Designing a nanobody against a Nostoc peptidoglycan-binding domain

The target is a peptidoglycan-binding domain-containing protein from an unclassified Nostoc, possibly just one domain of it.

Target sequence: MNRFNGLQLGDSGLRVKQLQQQLKDIGLYTDAIDGKLSESVKNAIVNFQTSKKMQADGIVGIKTWVALLWI

Starting nanobody (VHH): DVQLVESGGGLVQAGGSLRLSCAASGFTFSDYDMYWGRQAPGKGREWVSGISGDSSETAYASSVKGRFTISRDNAKNTLYLQMNNLKPEDTALYYCVKLQLYDDESEPGYKPTLYWGQGTQVTVSS

Backbone model:
């Protein structure tokens, strides 16, 4: 079963590439868009979640996607 | 290809209830997180609620939490929004929204976006 929510450390694939692109666009991720949810990607997620005063668990679920994409 | 068709809107008195539906086609519905958004007259688009592909996670804007319930039926490719205790400030055009993913061949840069349906009007009278 493909994971479409709850992206976290160790995940890979197209949704991770899309996450990496969005994090790069907002200046929190500077490495390659390789579709691998590495420590650097996790750190960018945590930094984003902290900046939005969310639970900074490094996991991209519904709330984090909304925060990343909704204006 | 992708189509999102909202229905169930209408005129209702404050305190009343409505149930919105969104018929989805052109994609594997269960693979995607889905959302409801709304736009009140003269205002920008506002996030209302979201649900994961397998329904294991739901989330709500603070203005609707406790009154609205998002759900989905993956066998019917349908997203729902049960709206209870409606208030005049809930008056808006309500949209079914899909997190749009791009494959390697479709869009350079892999930028995710939101795909919006046509909307269904909800009007709450006082």
């Amino acid at each position: 079963m493909n994971r479409f929510n709850g992206l976290q450390l160790g995940d890979s694939g197209l949704r991770v590439k899309q996450l990496q692109q969005q994090l790069k666009d907002i200046g929190l991720y500077t490495d390659a868009i390789d579709g691998k949810l590495s420590e650097s990607v996790k750190n960018a997620i945590v930094n984003f979640q902290t900046s939005k005063k969310m639970q900074a668990d490094g996991i991209v679920g519904i709330k984090t996607w909304v925060a990343l994409l909704w204006i | 290809d992708v189509q999102l068709v909202e229905s169930g809107g209408g005129l209702v008195q404050a305190g009343g209830s409505l149930r919105l539906s969104c018929a989805a086609s052109g994609f594997t519905f269960s693979d995607y997180d889905m959302y409801w958004g709304r736009q009140a007259p003269g205002k920008g688009r506002e996030w209302v609620s979201g649900i994961s592909g397998d329904s294991s996670e739901t989330a709500y804007a603070s203005s609707v939490k406790g009154r609205f319930t998002i759900s989905r039926d993956n066998a019917k490719n349908t997203l729902y929004l049960q709206m209870n205790n409606l208030k005049p400030e809930d008056t808006a055009l309500y949209y079914c929204v899909k997190l749009q993913l791009y494959d390697d061949e479709s869009e350079p840069g892999y930028k995710p976006t939101l795909y919006w349906g046509q909307g269904t009007q909800v009007t709450v009278s006082s």

Residues are numbered sequentially along each chain, with no antibody numbering scheme. All structures and binding outcomes here are computed predictions, not measurements.

The starting binder lies across a largely helical surface. Its Asp33 and Tyr35 in CDR1, and Ser52 and Glu57 in CDR2, gather around target Ile62. Framework Trp47 and Trp116 meet target Trp70. CDR3 covers target Trp65 and Leu69 and reaches the polar helix bearing target Gln18, Gln22 and Asp25. Each step makes replacements in the current lead, the best design so far, and is compared with it.

1. Ser52Ile/Ala59Met/Gln100His/Leu114Thr spans CDR2 and CDR3. Ser52 touches target Ile62, Ala59 target Lys63, and Leu114 target Leu69 and Trp70, while Gln100 has no steady partner. Predicted binding goes down, so the starting design stays. Ile52 turns to target Phe4 and Met59 adds target Ile62, but Glu57 stops packing there and Thr114 loses target Trp70. The smaller, polar threonine may cover this hydrophobic patch less well.

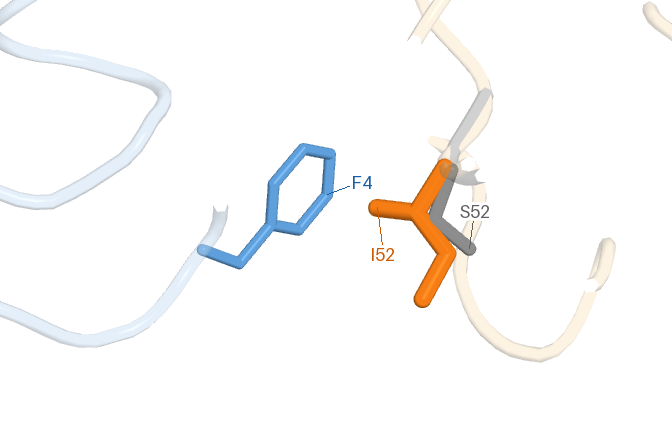
Ser52Ile near target Phe4, with the old binder laid onto the new pose, the old side chain gray, the new one orange and the target blue. The close-ups each come from a single predicted structure, whose polar contacts are dashed; a bond that most other predictions lack is treated as absent in the text.

2. Asp31Asn/Tyr110Phe/Lys111Asn alters CDR1 and CDR3. Asp31 grazes target Phe4 and Arg15, Tyr110 grazes target Gln21, and Lys111 forms a salt bridge with target Asp25. This binder is predicted to outbind the current lead and takes its place. Asn31 meets target Phe4 and makes a backbone hydrogen bond to target Arg15. Phe110 lies along target Leu14, Lys17, Gln18 and Gln21, and Asn111 hydrogen-bonds to target Asp25. Broader contact may explain the gain, though no single replacement can be credited.

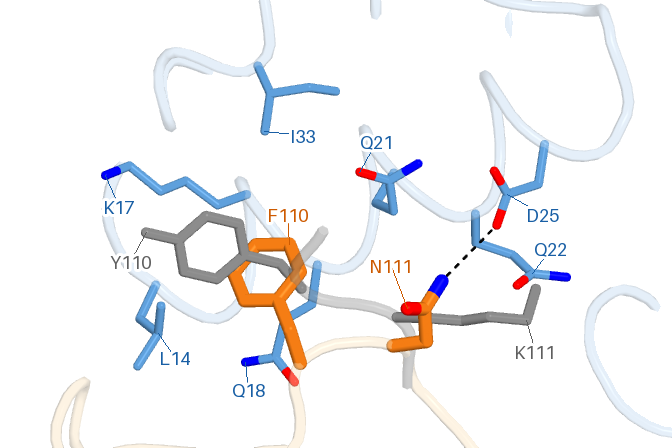
Tyr110Phe and Lys111Asn beside target Leu14, Lys17, Gln18, Gln21 and Asp25.

3. Asn31Asp/Glu105Phe changes the residue touching target Phe4 and Arg15, plus a CDR3 glutamate that contacts target Leu14 and pairs with target Lys17. Predicted affinity falls, and neither is kept. Asp31 makes only glancing contact, Phe105 finds no steady partner, and Leu101 and Pro112 leave target Trp65. Losing the charge pair may contribute, although Asp33 gains one with target Arg15.

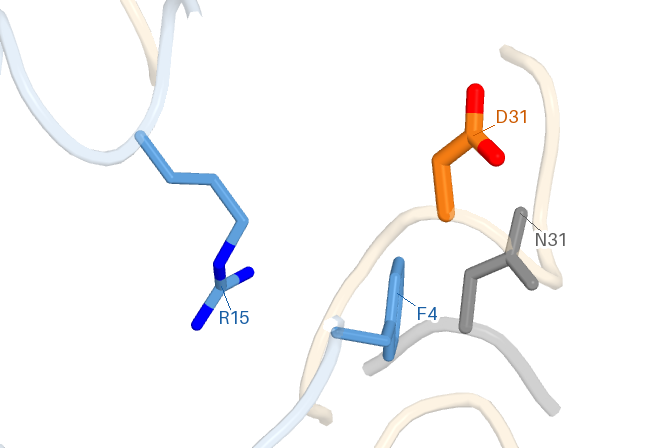
Asn31Asp beside target Phe4 and Arg15.

4. Ser52Asn/Tyr102Gly/Phe110Pro/Leu114Tyr replaces residues resting on target Ile62, Gln18, the Leu14–Gln21 stretch, and Leu69 and Trp70, respectively. The set makes for a far worse predicted binder and is dropped. Asn52 hydrogen-bonds to the backbone of target Phe4, but Gly102 and Pro110 hardly reach the target, and Tyr114 moves to target Ile71. Leu99 also leaves target Trp65, so the cost may lie in a general loosening of CDR3.

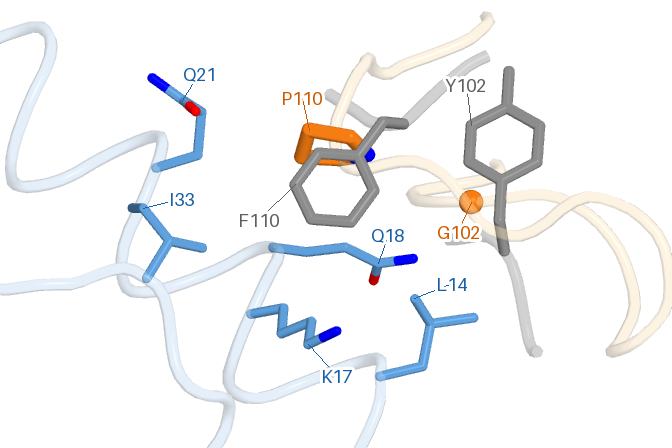
Phe110Pro and Tyr102Gly near target Leu14, Lys17, Gln18 and Gln21.

5. Gly53Pro/Val97Ile/Glu105Asp changes a CDR2 glycine with no steady contact, a CDR3 valine on target Trp70, and the partner of target Lys17. The modelled complex is weaker, and the current lead stands. The pose shifts: Pro53 meets target Met1, Ile97 stays on target Trp70, and Asn31 loses its contacts. Asp105 has no steady partner, perhaps because aspartate keeps the charge but lacks the reach.

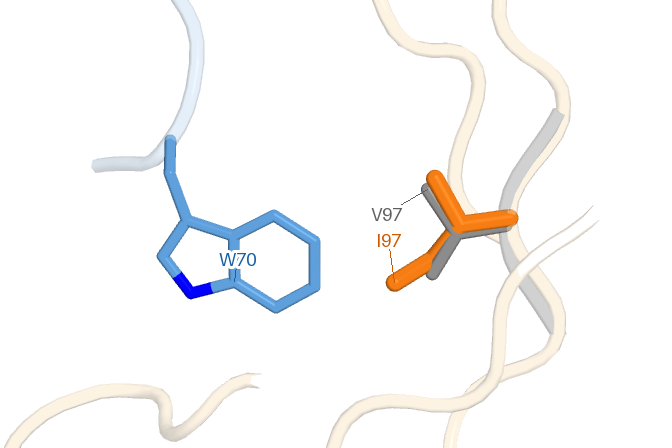
Val97Ile at target Trp70, with the old binder laid onto the new pose.

6. Gly53Pro/Glu105Asp/Glu107Tyr again involves Gly53 and the salt bridge to target Lys17, now with Glu107, which has no steady contact. Predicted binding goes down sharply, and the set is discarded. Pro53 reaches target Phe4, but neither Asp105 nor Tyr107 engages, and backbone hydrogen bonds to target Arg15 and Gln18 disappear. Glu105 may help hold CDR3 in place in this design.

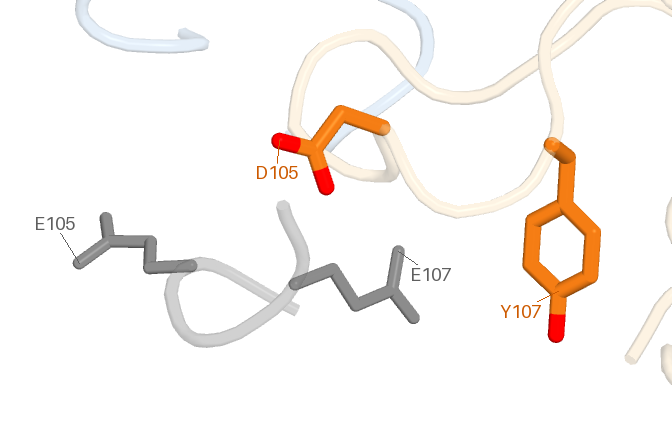
Glu105Asp and Glu107Tyr, with the old binder laid onto the new pose and no target residue close enough to draw.

7. Tyr35Leu/Gly53Pro/Val97Ile/Gln100Asn changes Tyr35, which spans target Ile62, Val66 and Trp70, and Val97, also on target Trp70. Gly53 and Gln100 lack steady contacts. This binder is expected to outperform the current lead, and all four replacements carry forward. Leu35 touches only target Val66, Pro53 meets target Phe4, Ile97 holds target Trp70, and Asn100 stays free. Framework Arg45 gains a backbone hydrogen bond to target Trp70, and Trp47 reaches target Lys63. The smaller leucine may let the framework settle closer. Since Pro53 and Ile97 appear here too, suspicion for step 5 falls on Glu105Asp.

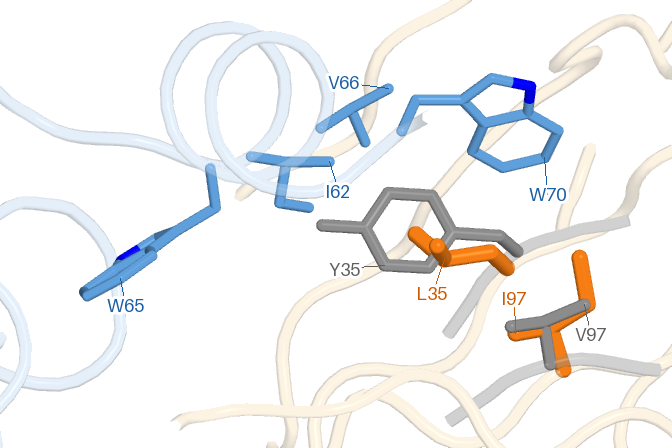
Tyr35Leu and Val97Ile among target Ile62, Trp65, Val66 and Trp70.

8. Phe110Pro/Asn111Lys alters residues that now only brush the target, Phe110 at target Gln18 and Asn111 at target Gln21, Gln22 and Asp25. Predicted affinity stays about where it was, so the current lead remains. Pro110 rests on target Gln18 and Lys111 restores the salt bridge to target Asp25. Such a bridge may add little when it must compete with water.

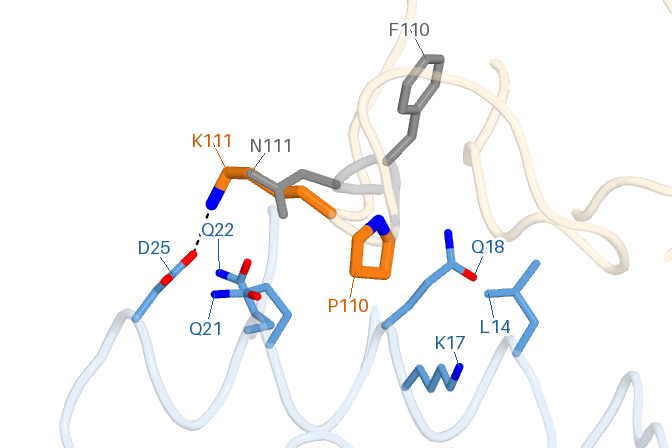
Phe110Pro and Asn111Lys along target Gln18, Gln21, Gln22 and Asp25.

9. Asp33Tyr/Ile51Thr replaces an aspartate paired with target Arg15 and a CDR2 isoleucine that skims target Ile62. The pair makes for a better predicted binder, which becomes the current lead. Tyr33 hydrogen-bonds to the backbone of target Phe4 and lies against target Ile62, while Thr51 remains marginal. A ring for the hydrophobic surface and a hydroxyl for the backbone plausibly outweigh the lost salt bridge, though Tyr33 is not tested alone.

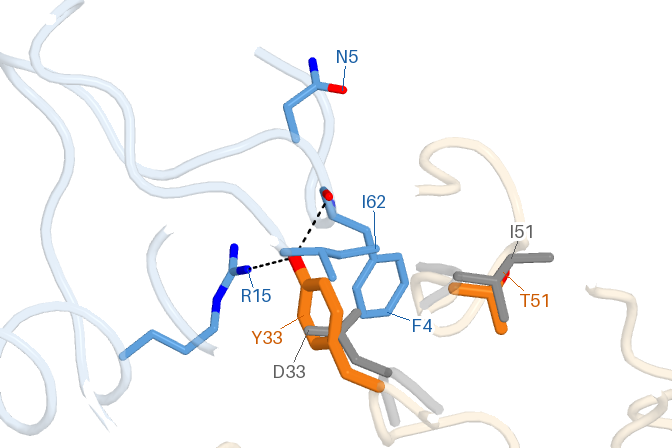
Asp33Tyr and Ile51Thr near target Phe4, Asn5, Arg15 and Ile62.

10. Gly50Leu/Leu101Ile enlarges a CDR2 glycine at the edge of target Ile62 and reshapes a leucine on target Trp65. The predicted complex is weaker, and the pair is set aside. Ile101 touches target Phe4 and Trp65, but Leu50 gains little and the pose shifts, taking Trp47 off target Lys63 and Val66. Added bulk at position 50 may disturb how the framework sits.

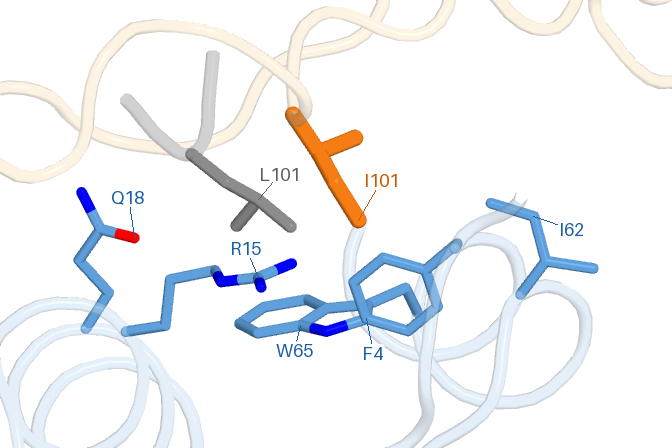
Leu101Ile among target Phe4, Arg15, Gln18, Ile62 and Trp65.

11. Tyr33Ala/Glu57Leu/Tyr102Gln changes Tyr33, on target Phe4 and Ile62, and Glu57, which lies on target Gly61 and Ile62 and hydrogen-bonds to the latter's backbone. Tyr102 now only skims target Arg15 and Gln18. Predicted binding drops steeply, and nothing is kept. Gln102 engages both of those residues, Ala33 touches target Phe4, and Leu57 moves to target Asn5. Neither alanine nor leucine has a side chain that can hydrogen-bond, a likely source of the loss.

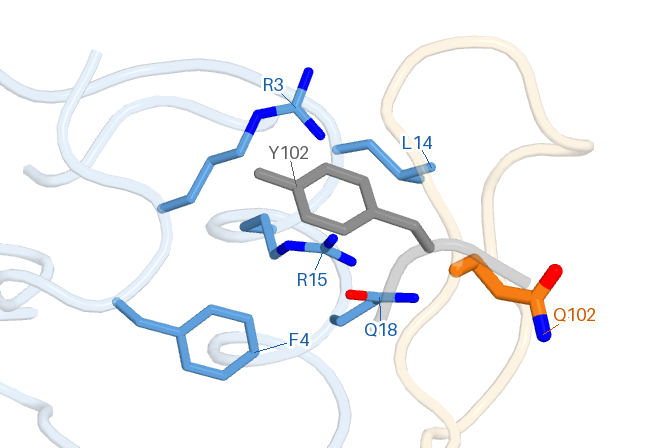
Tyr102Gln near target Phe4, Arg15 and Gln18.

12. Asp54Leu/Glu57Tyr/Leu101Gly/Pro112Thr involves Asp54 on target Phe4, Glu57 on target Gly61 and Ile62, Leu101 on target Trp65, and Pro112 on target Gln18, Gln22 and Leu69. This binder is predicted to fall far short of the current lead and is dropped. It has no reliable modelled pose, so contacts cannot explain the result or apportion the blame.

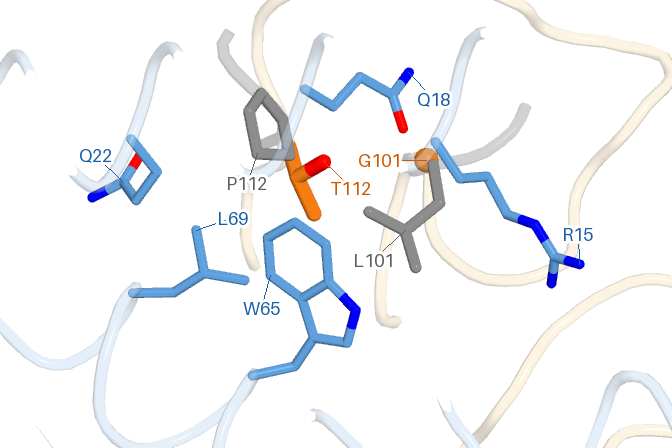
Pro112Thr and Leu101Gly with target Arg15, Gln18, Gln22, Trp65 and Leu69.

13. Tyr102Gly/Phe110His swaps a ring that skims target Arg15 and Gln18 and another that now lies on target Leu14, Lys17 and Gln21. Computed affinity is essentially unchanged, and the current lead stays. Gly102 makes a backbone hydrogen bond to target Gln18, and His110 retains target Lys17 and Gln21. The tyrosine side chain seems dispensable, perhaps because the main chain can make the contact.

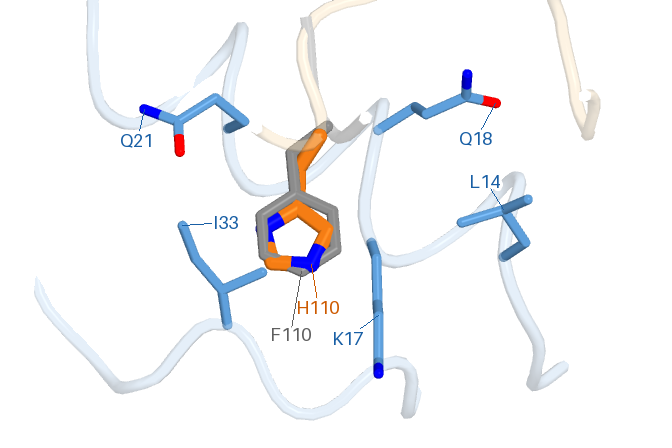
Phe110His beside target Leu14, Lys17, Gln18 and Gln21.

14. Pro53Thr/Glu57Arg/Ile97Leu changes the residues on target Phe4, Gly61 and Ile62, and Trp70, respectively. The result is a much worse predicted binder, which is not kept. Leu97 stays on target Trp70, but Thr53 loses steady contact and Arg57 turns to target Asn5. Glutamate may suit position 57 because it accepts a backbone hydrogen bond near the start of a target helix, which arginine cannot do.

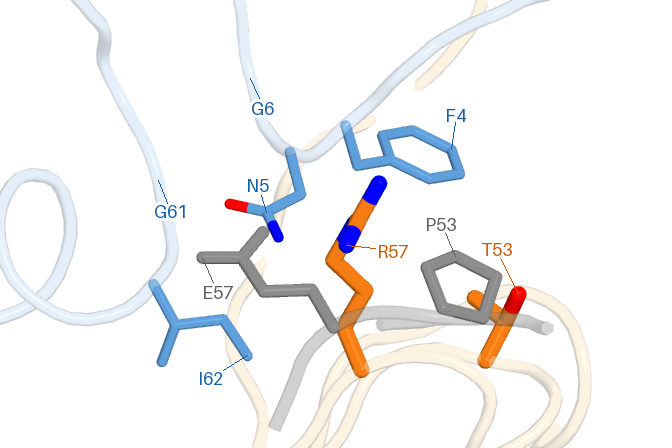
Glu57Arg and Pro53Thr near target Phe4, Asn5, Gly61 and Ile62.

15. Leu35Lys/Tyr102Gly replaces the leucine on target Val66 and the tyrosine skimming target Arg15 and Gln18. The complex is predicted to be far weaker, with no dependable pose, and the pair is discarded. Since Gly102 is tolerated in step 13, Lys35 is the likely cause, as it would put a charge against a hydrophobic patch.

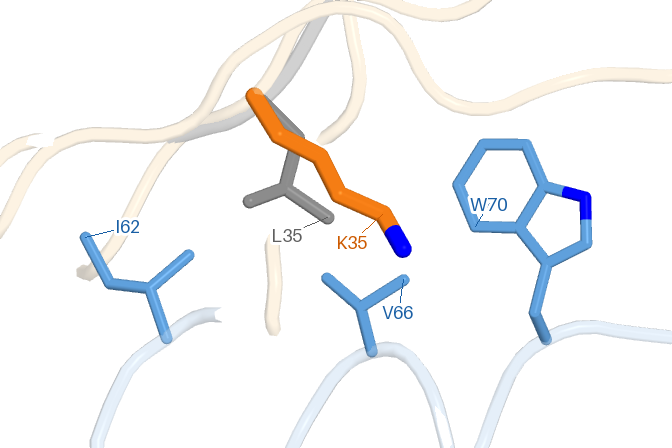
Leu35Lys near target Ile62, Val66 and Trp70, with the variant laid onto the earlier design's pose.

16. Asp54Ile/Gly109Thr/Phe110Ser alters Asp54 on target Phe4, Gly109 with no steady partner, and Phe110 on target Leu14, Lys17 and Gln21. Predicted binding stays put, as does the current lead. Ile54 keeps target Phe4, while Thr109 and Ser110 just brush target Gln18. Together with steps 8 and 13, this suggests that the ring at 110 now contributes little.

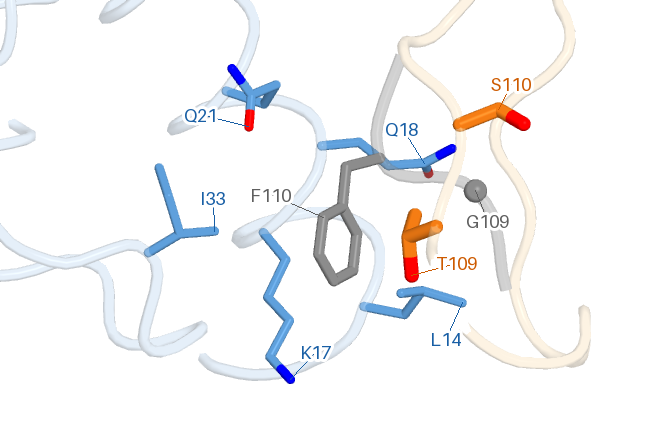
Phe110Ser and Gly109Thr beside target Leu14, Lys17, Gln18 and Gln21.

17. Leu35Asn/Thr58Asp changes the leucine on target Val66 and a CDR2 threonine grazing target Ile62. This binder is expected to underperform the current lead, so it is dropped. Asn35 scarcely reaches target Ile62 and Val66, Asp58 has no steady contact, and Glu57 leaves target Gly61. As with lysine, a polar side chain seems ill suited to position 35.

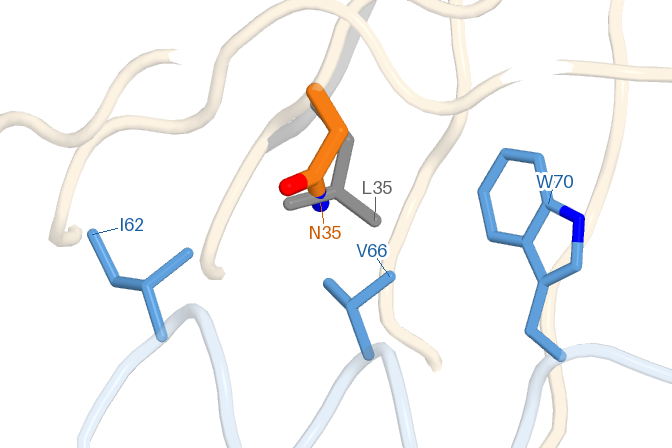
Leu35Asn near target Ile62, Val66 and Trp70.

18. Pro53Trp/Tyr102Leu replaces the proline on target Phe4 and the tyrosine at the edge of target Arg15 and Gln18. Predicted affinity falls, and the current lead is retained. Leu102 rests on target Gln18, while Trp53 meets target Arg15 instead of Phe4. The compact proline may fit this loop better, though the two replacements are not separated.

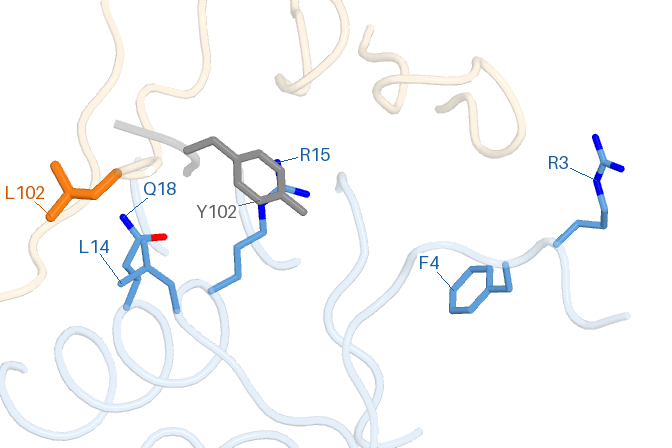
Tyr102Leu near target Phe4, Arg15 and Gln18.

The best design overall comes from step 9 and carries Asp31Asn/Asp33Tyr/Tyr35Leu/Ile51Thr/Gly53Pro/Val97Ile/Gln100Asn/Tyr110Phe/Lys111Asn. It is predicted to bind far better than the starting design, with a confidently modelled interface.

Final sequence: DVQLVESGGGLVQAGGSLRLSCAASGFTFSNYYMLWGRQAPGKGREWVSGTSPDSSETAYASSVKGRFTISRDNAKNTLYLQMNNLKPEDTALYYCIKLNLYDDESEPGFNPTLYWGQGTQVTVSS

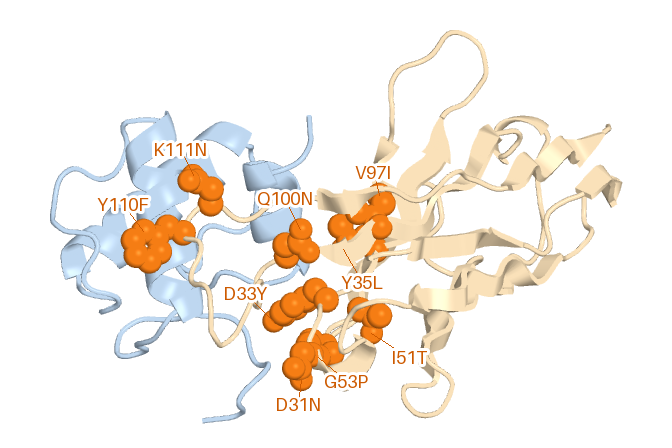
The final complex, with the target pale blue, the binder pale orange and the side chains that differ from the start as orange spheres.

The predictions favor a binder that covers the target's hydrophobic patch of Ile62, Trp65, Val66, Leu69 and Trp70 with nonpolar side chains. On the binder, these are Leu35, Ile97, Leu99, Leu101, Pro112 and Leu114, along with framework Trp47 and Trp116. Beside the patch, they favor side chains that both pack and hydrogen-bond to the target's backbone: Tyr33 at target Phe4 and Glu57 at target Ile62, with a compact Pro53 against target Phe4. Binder positions 54, 102 and 109 to 111 look more permissive, and restoring a salt bridge to target Asp25 brings no evident gain.

The predictions discourage polar or charged residues at binder position 35, bulk at 50 or 53, and replacing Glu57 or Leu114. Changes to Glu105 also fare poorly, although it is not among the final design's main contacts. Because every step combines replacements, these preferences for individual positions remain inferences.